The target, large ribosomal subunit protein uL24, has this sequence: MAKGLRIKRDDTVKVITGKDRGKTGRVLRVDPGRRRVFVEGLNMRKRHERPQQVPGTQRGSEVGGVVESEGPIHVSNVMLLDPNSGEPSRVGVRREDGRRVRVARRSGEKID

The starting minibinder, 67 residues long, has this sequence: QSAIEREIEIYKEDFAEMVEEVREEGEPQENPENPDELMSVEEYIAYLKKGWDIFLLERIKKKLAEQ

Backbone model:
């Protein structure tokens, strides 16, 4: 059975290990297929961005630059900061009135 | 201390669940210290344990300071 991500865009998370350990940030996007998240300002990676060329034209000089963007962080390496308490917690799911709702496992309280 | 015992209990449950999820996924992962290096599942879990242990220690220190 495929596992979905319980962390969503706009959650605040804390990084547990690695070069960004102890840092926090807002989730900009998620990649559920690879179980990874992209956190604002963290795991910054540099990319060499090339100018796009229109077919049939020739550019006289190279135009491009280094672009920095957030690299992926695997979900095993982050923990949600509960918006109610500010405490780090794993995310659980509970049924409420026939619906699935996210809860902070530490408190048992709804996140959304 | 009751608060410290609670922190340890939460850690044990959270880490055990995380390990199960990583093993079930079964994919090599980038070393968080060096993204050019891939780690096997078990190497990655062992690496994560070290960082998660430090996270627990920091939580315990915080709880002790609050007393």
């Amino acid at each position: 059975m495929a596992k979905g991500l319980r962390i969503k865009r706009d959650d605040t998370v804390k990084v547990i290990t690695g070069k960004d350990r102890g840092k926090t940030g807002r989730v900009l996007r998620v990649d559920p297929g690879r179980r990874r998240v992209f956190v604002e300002g963290l795991n910054m990676r540099k990319r060499h961005e090339r100018p796009q060329q229109v077919p049939g034209t020739q550019r006289g000089s190279e135009v491009g630059g280094v672009v920095e963007s957030e690299g992926p962080i695997h979900v095993s390496n982050v923990m949600l900061l509960d918006p109610n308490s500010g405490e780090p917690s794993r995310v659980g799911v509970r049924r409420e009135d026939g619906r699935r709702v996210r809860v902070a496992r530490r408190s048992g309280e709804k996140i959304d | 201390q009751s608060a410290i015992e609670r922190e340890i209990e939460i850690y044990k449950e959270d880490f055990a669940e995380m390990v199960e999820e990583v093993r079930e996924e079964g994919e090599p992962q980038e070393n968080p210290e060096n993204p050019d290096e891939l780690m096997s599942v078990e190497e990655y879990i062992a690496y994560l344990k070290k960082g998660w242990d430090i996270f627990l220690l920091e939580r315990i220190k915080k709880k002790l300071a609050e007393q």

The site on the target is rich in arginine, including R21, R35, R45, R90, R105 and R106. It also offers nonpolar I16, M79 and P88, polar T17, H74, S76 and N77, and acidic E87. The binder meets it with two helices and the loop between them. Every structure and outcome here is predicted, and none is measured. Each variant is compared with the parent sequence, the best design up to that point, and all mutations are in the binder.

The first variant changes L to F at position 48, in the second helix, where leucine only grazes target T17, S76 and N77. The mutation is predicted to be tolerated, with no clear gain, and is not kept. The ring rests on T17 and S76, but the binder loses contacts with target G18, which may offset any benefit.

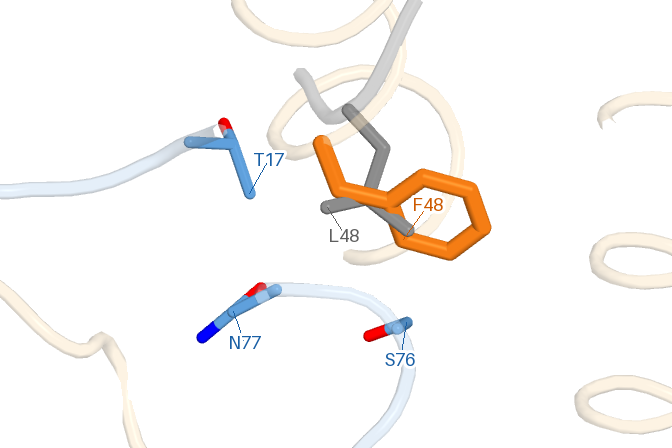
L to F at position 48 beside target T17, S76 and N77, with the old side chain gray, the new one orange and target residues blue. Only one of the repeated predictions is pictured each time, with dashes for its possible hydrogen bonds; only those that persist from model to model count as bonds in the text.

F to Y at position 55 alters a ring in the second helix that lies against target I16, M79 and P88. Predicted affinity rises, and this becomes the parent sequence. Tyrosine covers the same patch, while binder L48 settles onto target S76, Y44 gains a hydrogen bond to target N77, and E30 pairs with target R36. The hydroxyl has no evident partner, so the benefit may come from a small adjustment in how the binder sits.

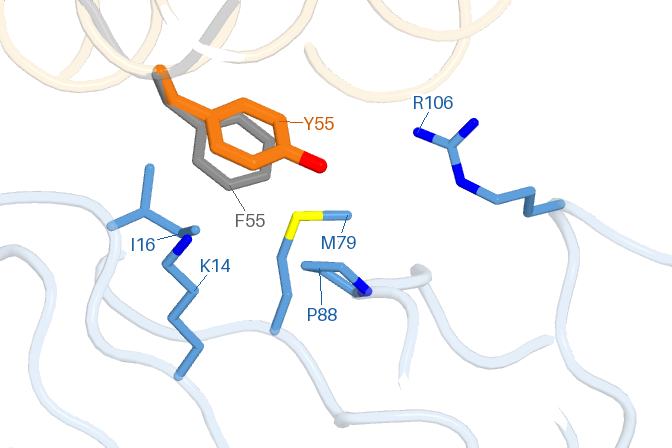
F to Y at position 55, with target I16, M79 and P88.

One variant combines L to D at position 48 with W to H at position 52. The leucine touches target S76, and the tryptophan covers target I16 and M79 while hydrogen bonding to the S76 backbone. The pair is predicted to be severely damaging. D48 bonds to S76 and pairs with target R90, and H52 contacts I16 and R90. These polar interactions probably cannot repay the lost nonpolar packing and backbone bond.

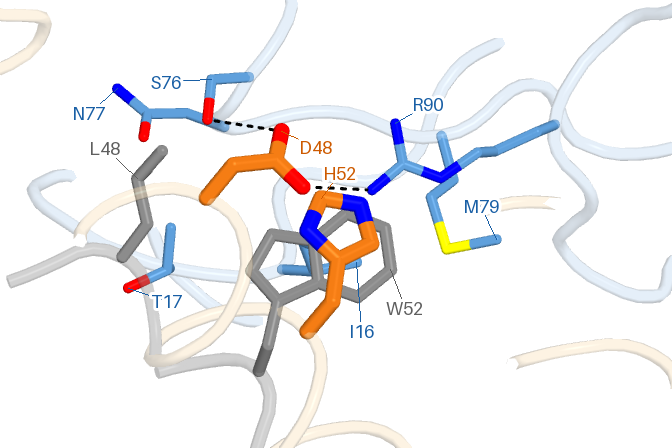
L to D at position 48 and W to H at position 52, with target I16, S76, M79 and R90.

E to Q at position 17, in the first helix, comes with Y to S at position 44, in the second. The glutamate forms salt bridges with target R90 and R105, and the tyrosine hydrogen bonds to target S76 and N77. Predicted affinity falls. Q17 manages a hydrogen bond to R105, and S44 has no lasting contact. Lost charge, lost reach or both could be responsible.

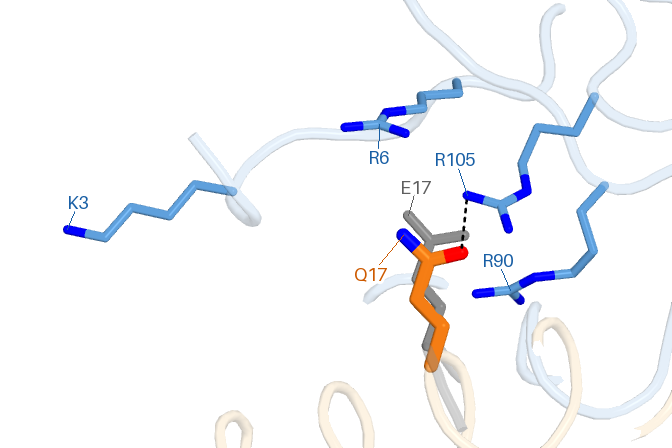
E to Q at position 17, with target R90 and R105.

M to F at position 18 is paired with Q to L at position 29. The methionine, in the first helix, leans on target S76, and the glutamine, in the loop, on target H74. Together they are predicted to be damaging. F18 touches S76 and target R90, but L29 hardly reaches H74 and binder E30 loses its bridge to target R36. Either the bulky ring or the loosened loop may be at fault.

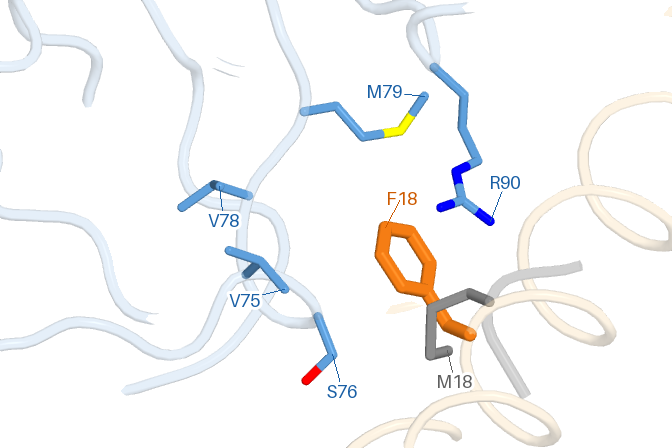
M to F at position 18, near target S76 and R90.

L to F at position 48 returns, now in the parent sequence containing Y55, where the leucine sits against target S76. This time predicted affinity falls. The ring again touches target T17 and S76, so its contacts do not explain the difference. The effect of a mutation can evidently depend on its background.

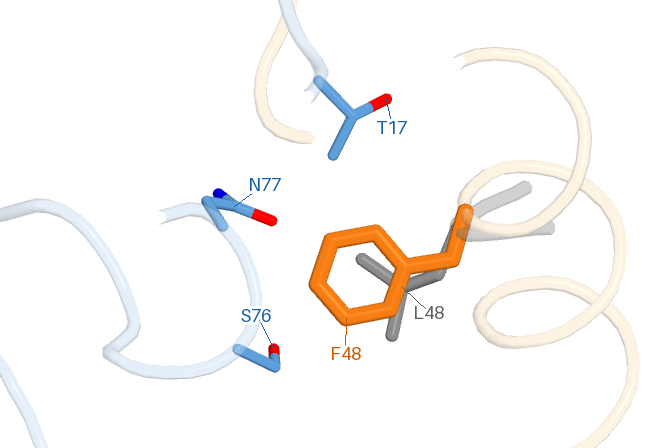
L to F at position 48, with target T17, S76 and N77.

E to R at position 20 reverses the charge of a first-helix residue with no persistent target contact. It is predicted to be tolerated, and the parent sequence stands. Arginine finds no partner either, which suggests that charge here matters little.

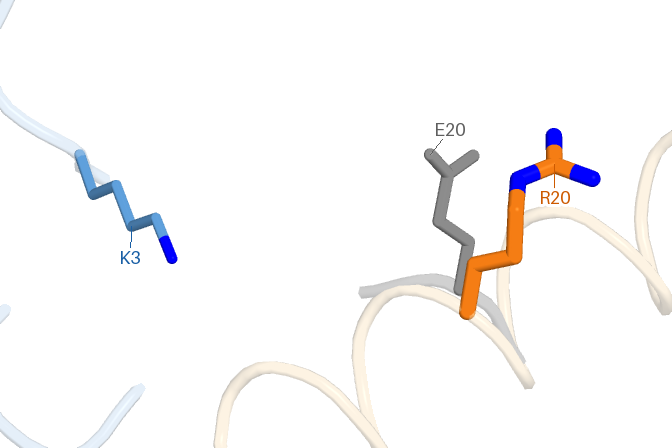
E to R at position 20, with target K3.

Another variant joins M to V at position 18, where methionine touches target S76, to E to Y at position 20, where glutamate stays clear of the target. The combination is predicted to be advantageous, and both mutations enter the parent sequence. V18 fits against S76 and target R90, binder E17 also packs against R90, and Y20 makes no steady contact. A compact side chain at 18 may let the helix sit more snugly, though neither mutation is tested alone.

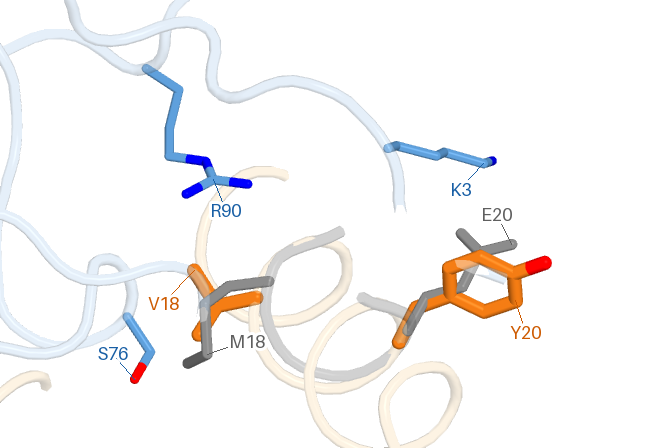
M to V at position 18 and E to Y at position 20, with target K3, S76 and R90.

V to Y at position 18 accompanies P to L at position 32. The valine contacts target S76 and R90, while the loop proline skims target G18, K19 and N77. Predicted affinity falls sharply. Y18 hydrogen bonds to the backbone of target V75 and V78, and L32 remains marginal, but binder Y44 and Y47 lose their bonds to N77 and G18. The large ring may displace the binder, or the loop may need proline's rigidity.

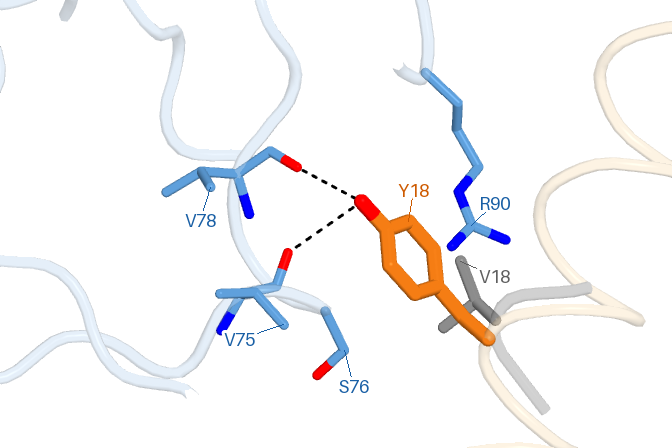
V to Y at position 18, with target V75, S76, V78 and R90.

E to P at position 21 replaces a first-helix glutamate that bridges target R35 and R90. This is predicted to be highly damaging. Proline merely rests on R35, and binder E25 and Q29 lose hold of target H74. Besides removing the charge, proline cannot donate a backbone hydrogen bond and probably distorts the helix.

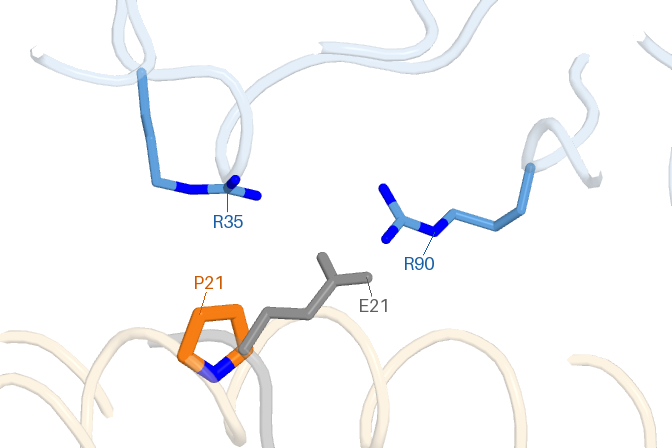
E to P at position 21, with target R35 and R90.

With Y to L at position 55, the ring covering target I16, M79 and P88 gives way to a branched chain. Predicted affinity falls. Of that patch, leucine reaches only M79, suggesting that it takes a broad aromatic face to span it.

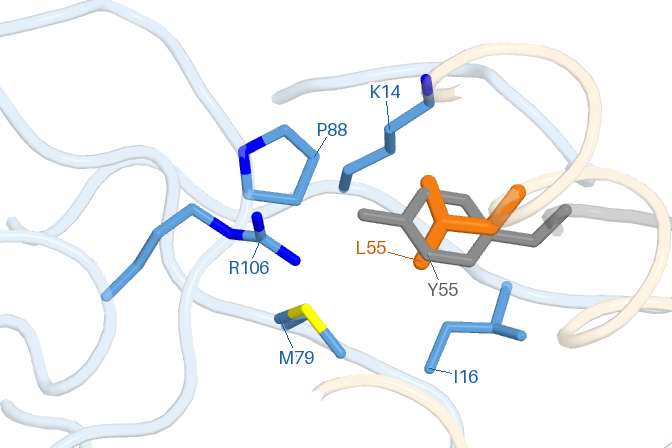
Y to L at position 55, with target I16, M79 and P88.

R to Y at position 59 replaces a second-helix arginine that pairs with target E87 but lies near the like charge of target R106. The mutation is predicted to be damaging. Tyrosine hydrogen bonds to both, but the salt bridge is gone and binder I10 slips off R106. The ion pair seems to be worth more than relief from the repulsion.

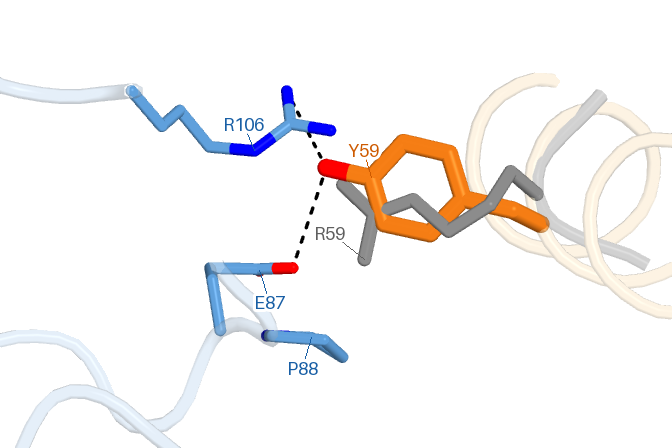
R to Y at position 59, with target E87, P88 and R106.

E to D at position 7 and D to W at position 14 both lie in the first helix, where E7 pairs with target R106 and D14 rests on target R90. Predicted affinity is about unchanged, and neither is kept. D7 preserves the salt bridge, and W14 spreads over target M79, S89, R90, R105 and R106. Binder R6 and I10 let go of R106, however, so the new packing may simply replace the old.

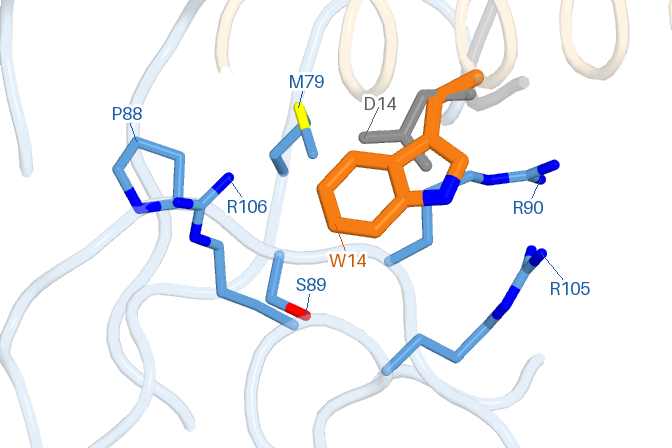
D to W at position 14, with target M79, R90, R105 and R106.

L to N at position 48 is combined with G to Q at position 51. The leucine packs against target S76, and the glycine, a helical turn away, brushes target I16, T17 and R21. Predicted affinity falls steeply. N48 makes only faint contact, while Q51 touches T17 and bonds to R21. Binder W52 loses its bond to the S76 backbone, perhaps because the added side chain props the helix away.

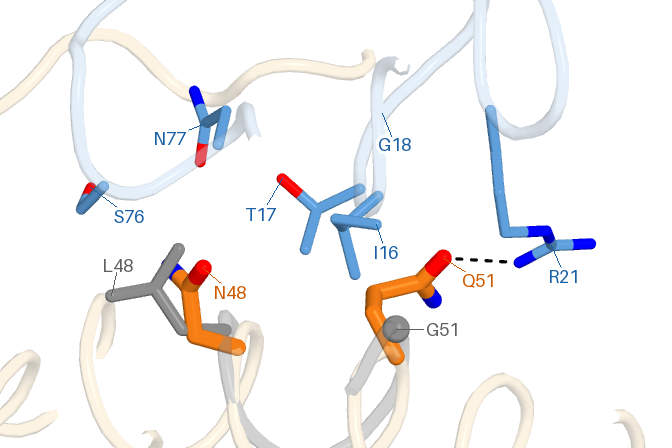
L to N at position 48 and G to Q at position 51, with target T17, R21 and S76.

L to K at position 48 and R to M at position 59 replace the leucine on target S76 and the arginine paired with target E87. The variant is predicted to be severely damaging. K48 hydrogen bonds to S76 and target N77, but M59 scarcely meets the target, and binder V18 loses its packing. The missing salt bridge and an awkward lysine charge near a basic surface could both contribute.

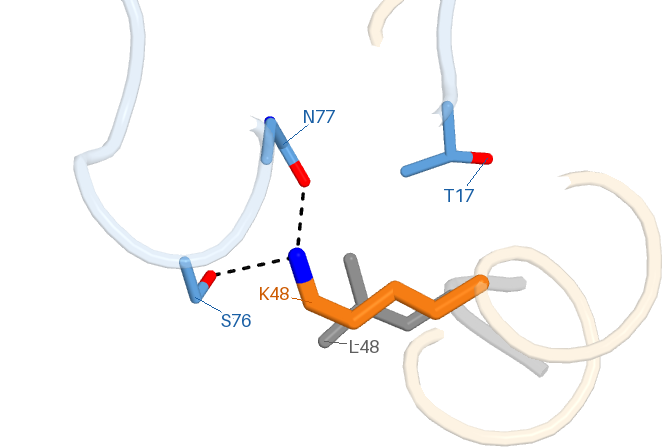
L to K at position 48, with target T17, S76 and N77.

I to E at position 54 changes a second-helix residue lying against target R21. It is predicted to be tolerated but is not carried forward. Glutamate keeps the packing and adds a salt bridge, which may be too exposed to water to add much.

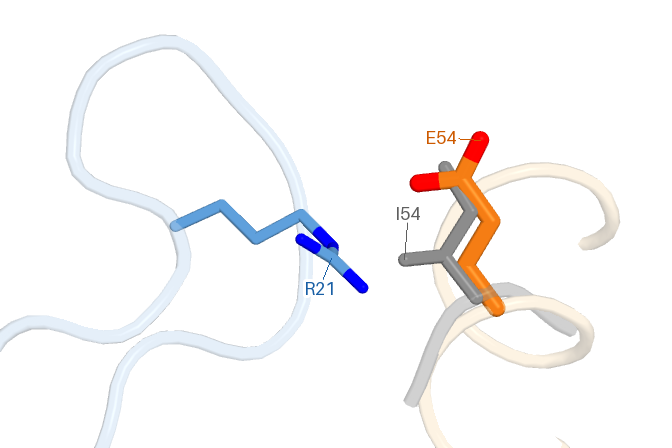
I to E at position 54, with target R21.

I to S at position 54 shortens that same side chain beside target R21. Predicted affinity holds steady, and the parent sequence stays. Serine trades packing for a hydrogen bond to R21, so this position appears undemanding.

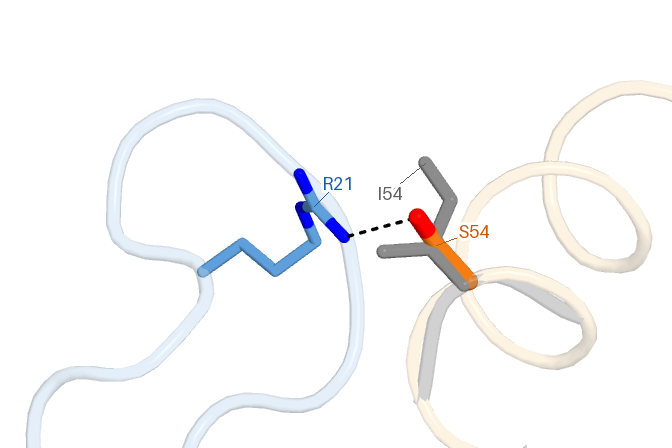
I to S at position 54, with target R21.

L to N at position 48, on its own, replaces the leucine touching target S76. Predicted affinity falls. Asparagine only skirts target T17, S76 and N77, and binder V18 loses contact with target R90, probably reflecting a looser fit. The fall is smaller than when Q51 is also present, which suggests that the glutamine carries a cost of its own.

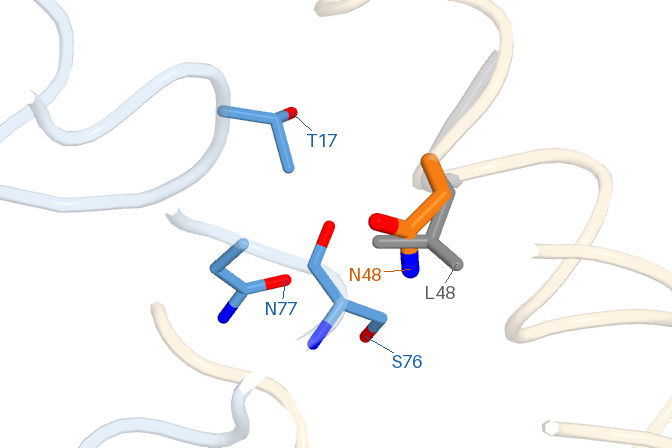
L to N at position 48, with target T17, S76 and N77.

The best design overall carries M to V at position 18, E to Y at position 20 and F to Y at position 55. Its predicted affinity is far above that of the start, and its interface is modelled with confidence.

Its sequence is: QSAIEREIEIYKEDFAEVVYEVREEGEPQENPENPDELMSVEEYIAYLKKGWDIYLLERIKKKLAEQ

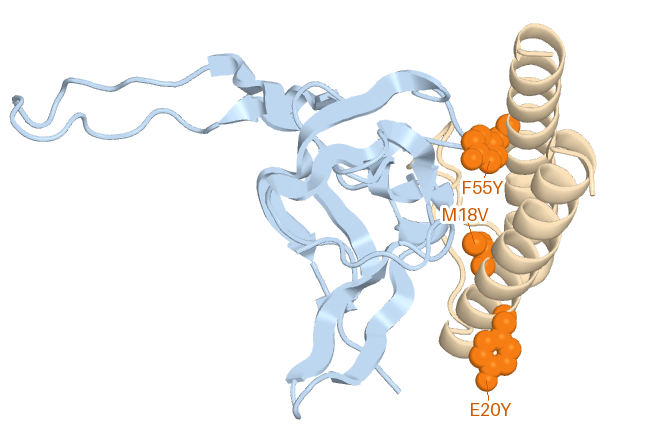
The final complex, with the target pale blue, the binder pale orange and the side chains that differ from the start as orange spheres.

Against this target, the predictions favor an aromatic core surrounded by complementary charges. Binder W52 and Y55 cover the target's I16, M79 and P88 patch, with tyrosine preferred to phenylalanine or leucine at 55. Around target S76, they favor leucine at 48 and, on evidence from paired mutations, compact valine at 18, glycine at 51 and the hydrogen bonding of Y44. Glutamates at 17 and 21 meet target R35, R90 and R105, supported by those at 7, 25 and 30, while binder R59 pairs with target E87. Positions 20 and 54 appear permissive, as do 7 and 14 for the pair tried.

The predictions disfavor polar or charged residues at 48, proline at 21, loss of the positive charge at 59 and, less certainly, large rings at 18. New hydrogen bonds tend not to help when they cost existing packing or salt bridges.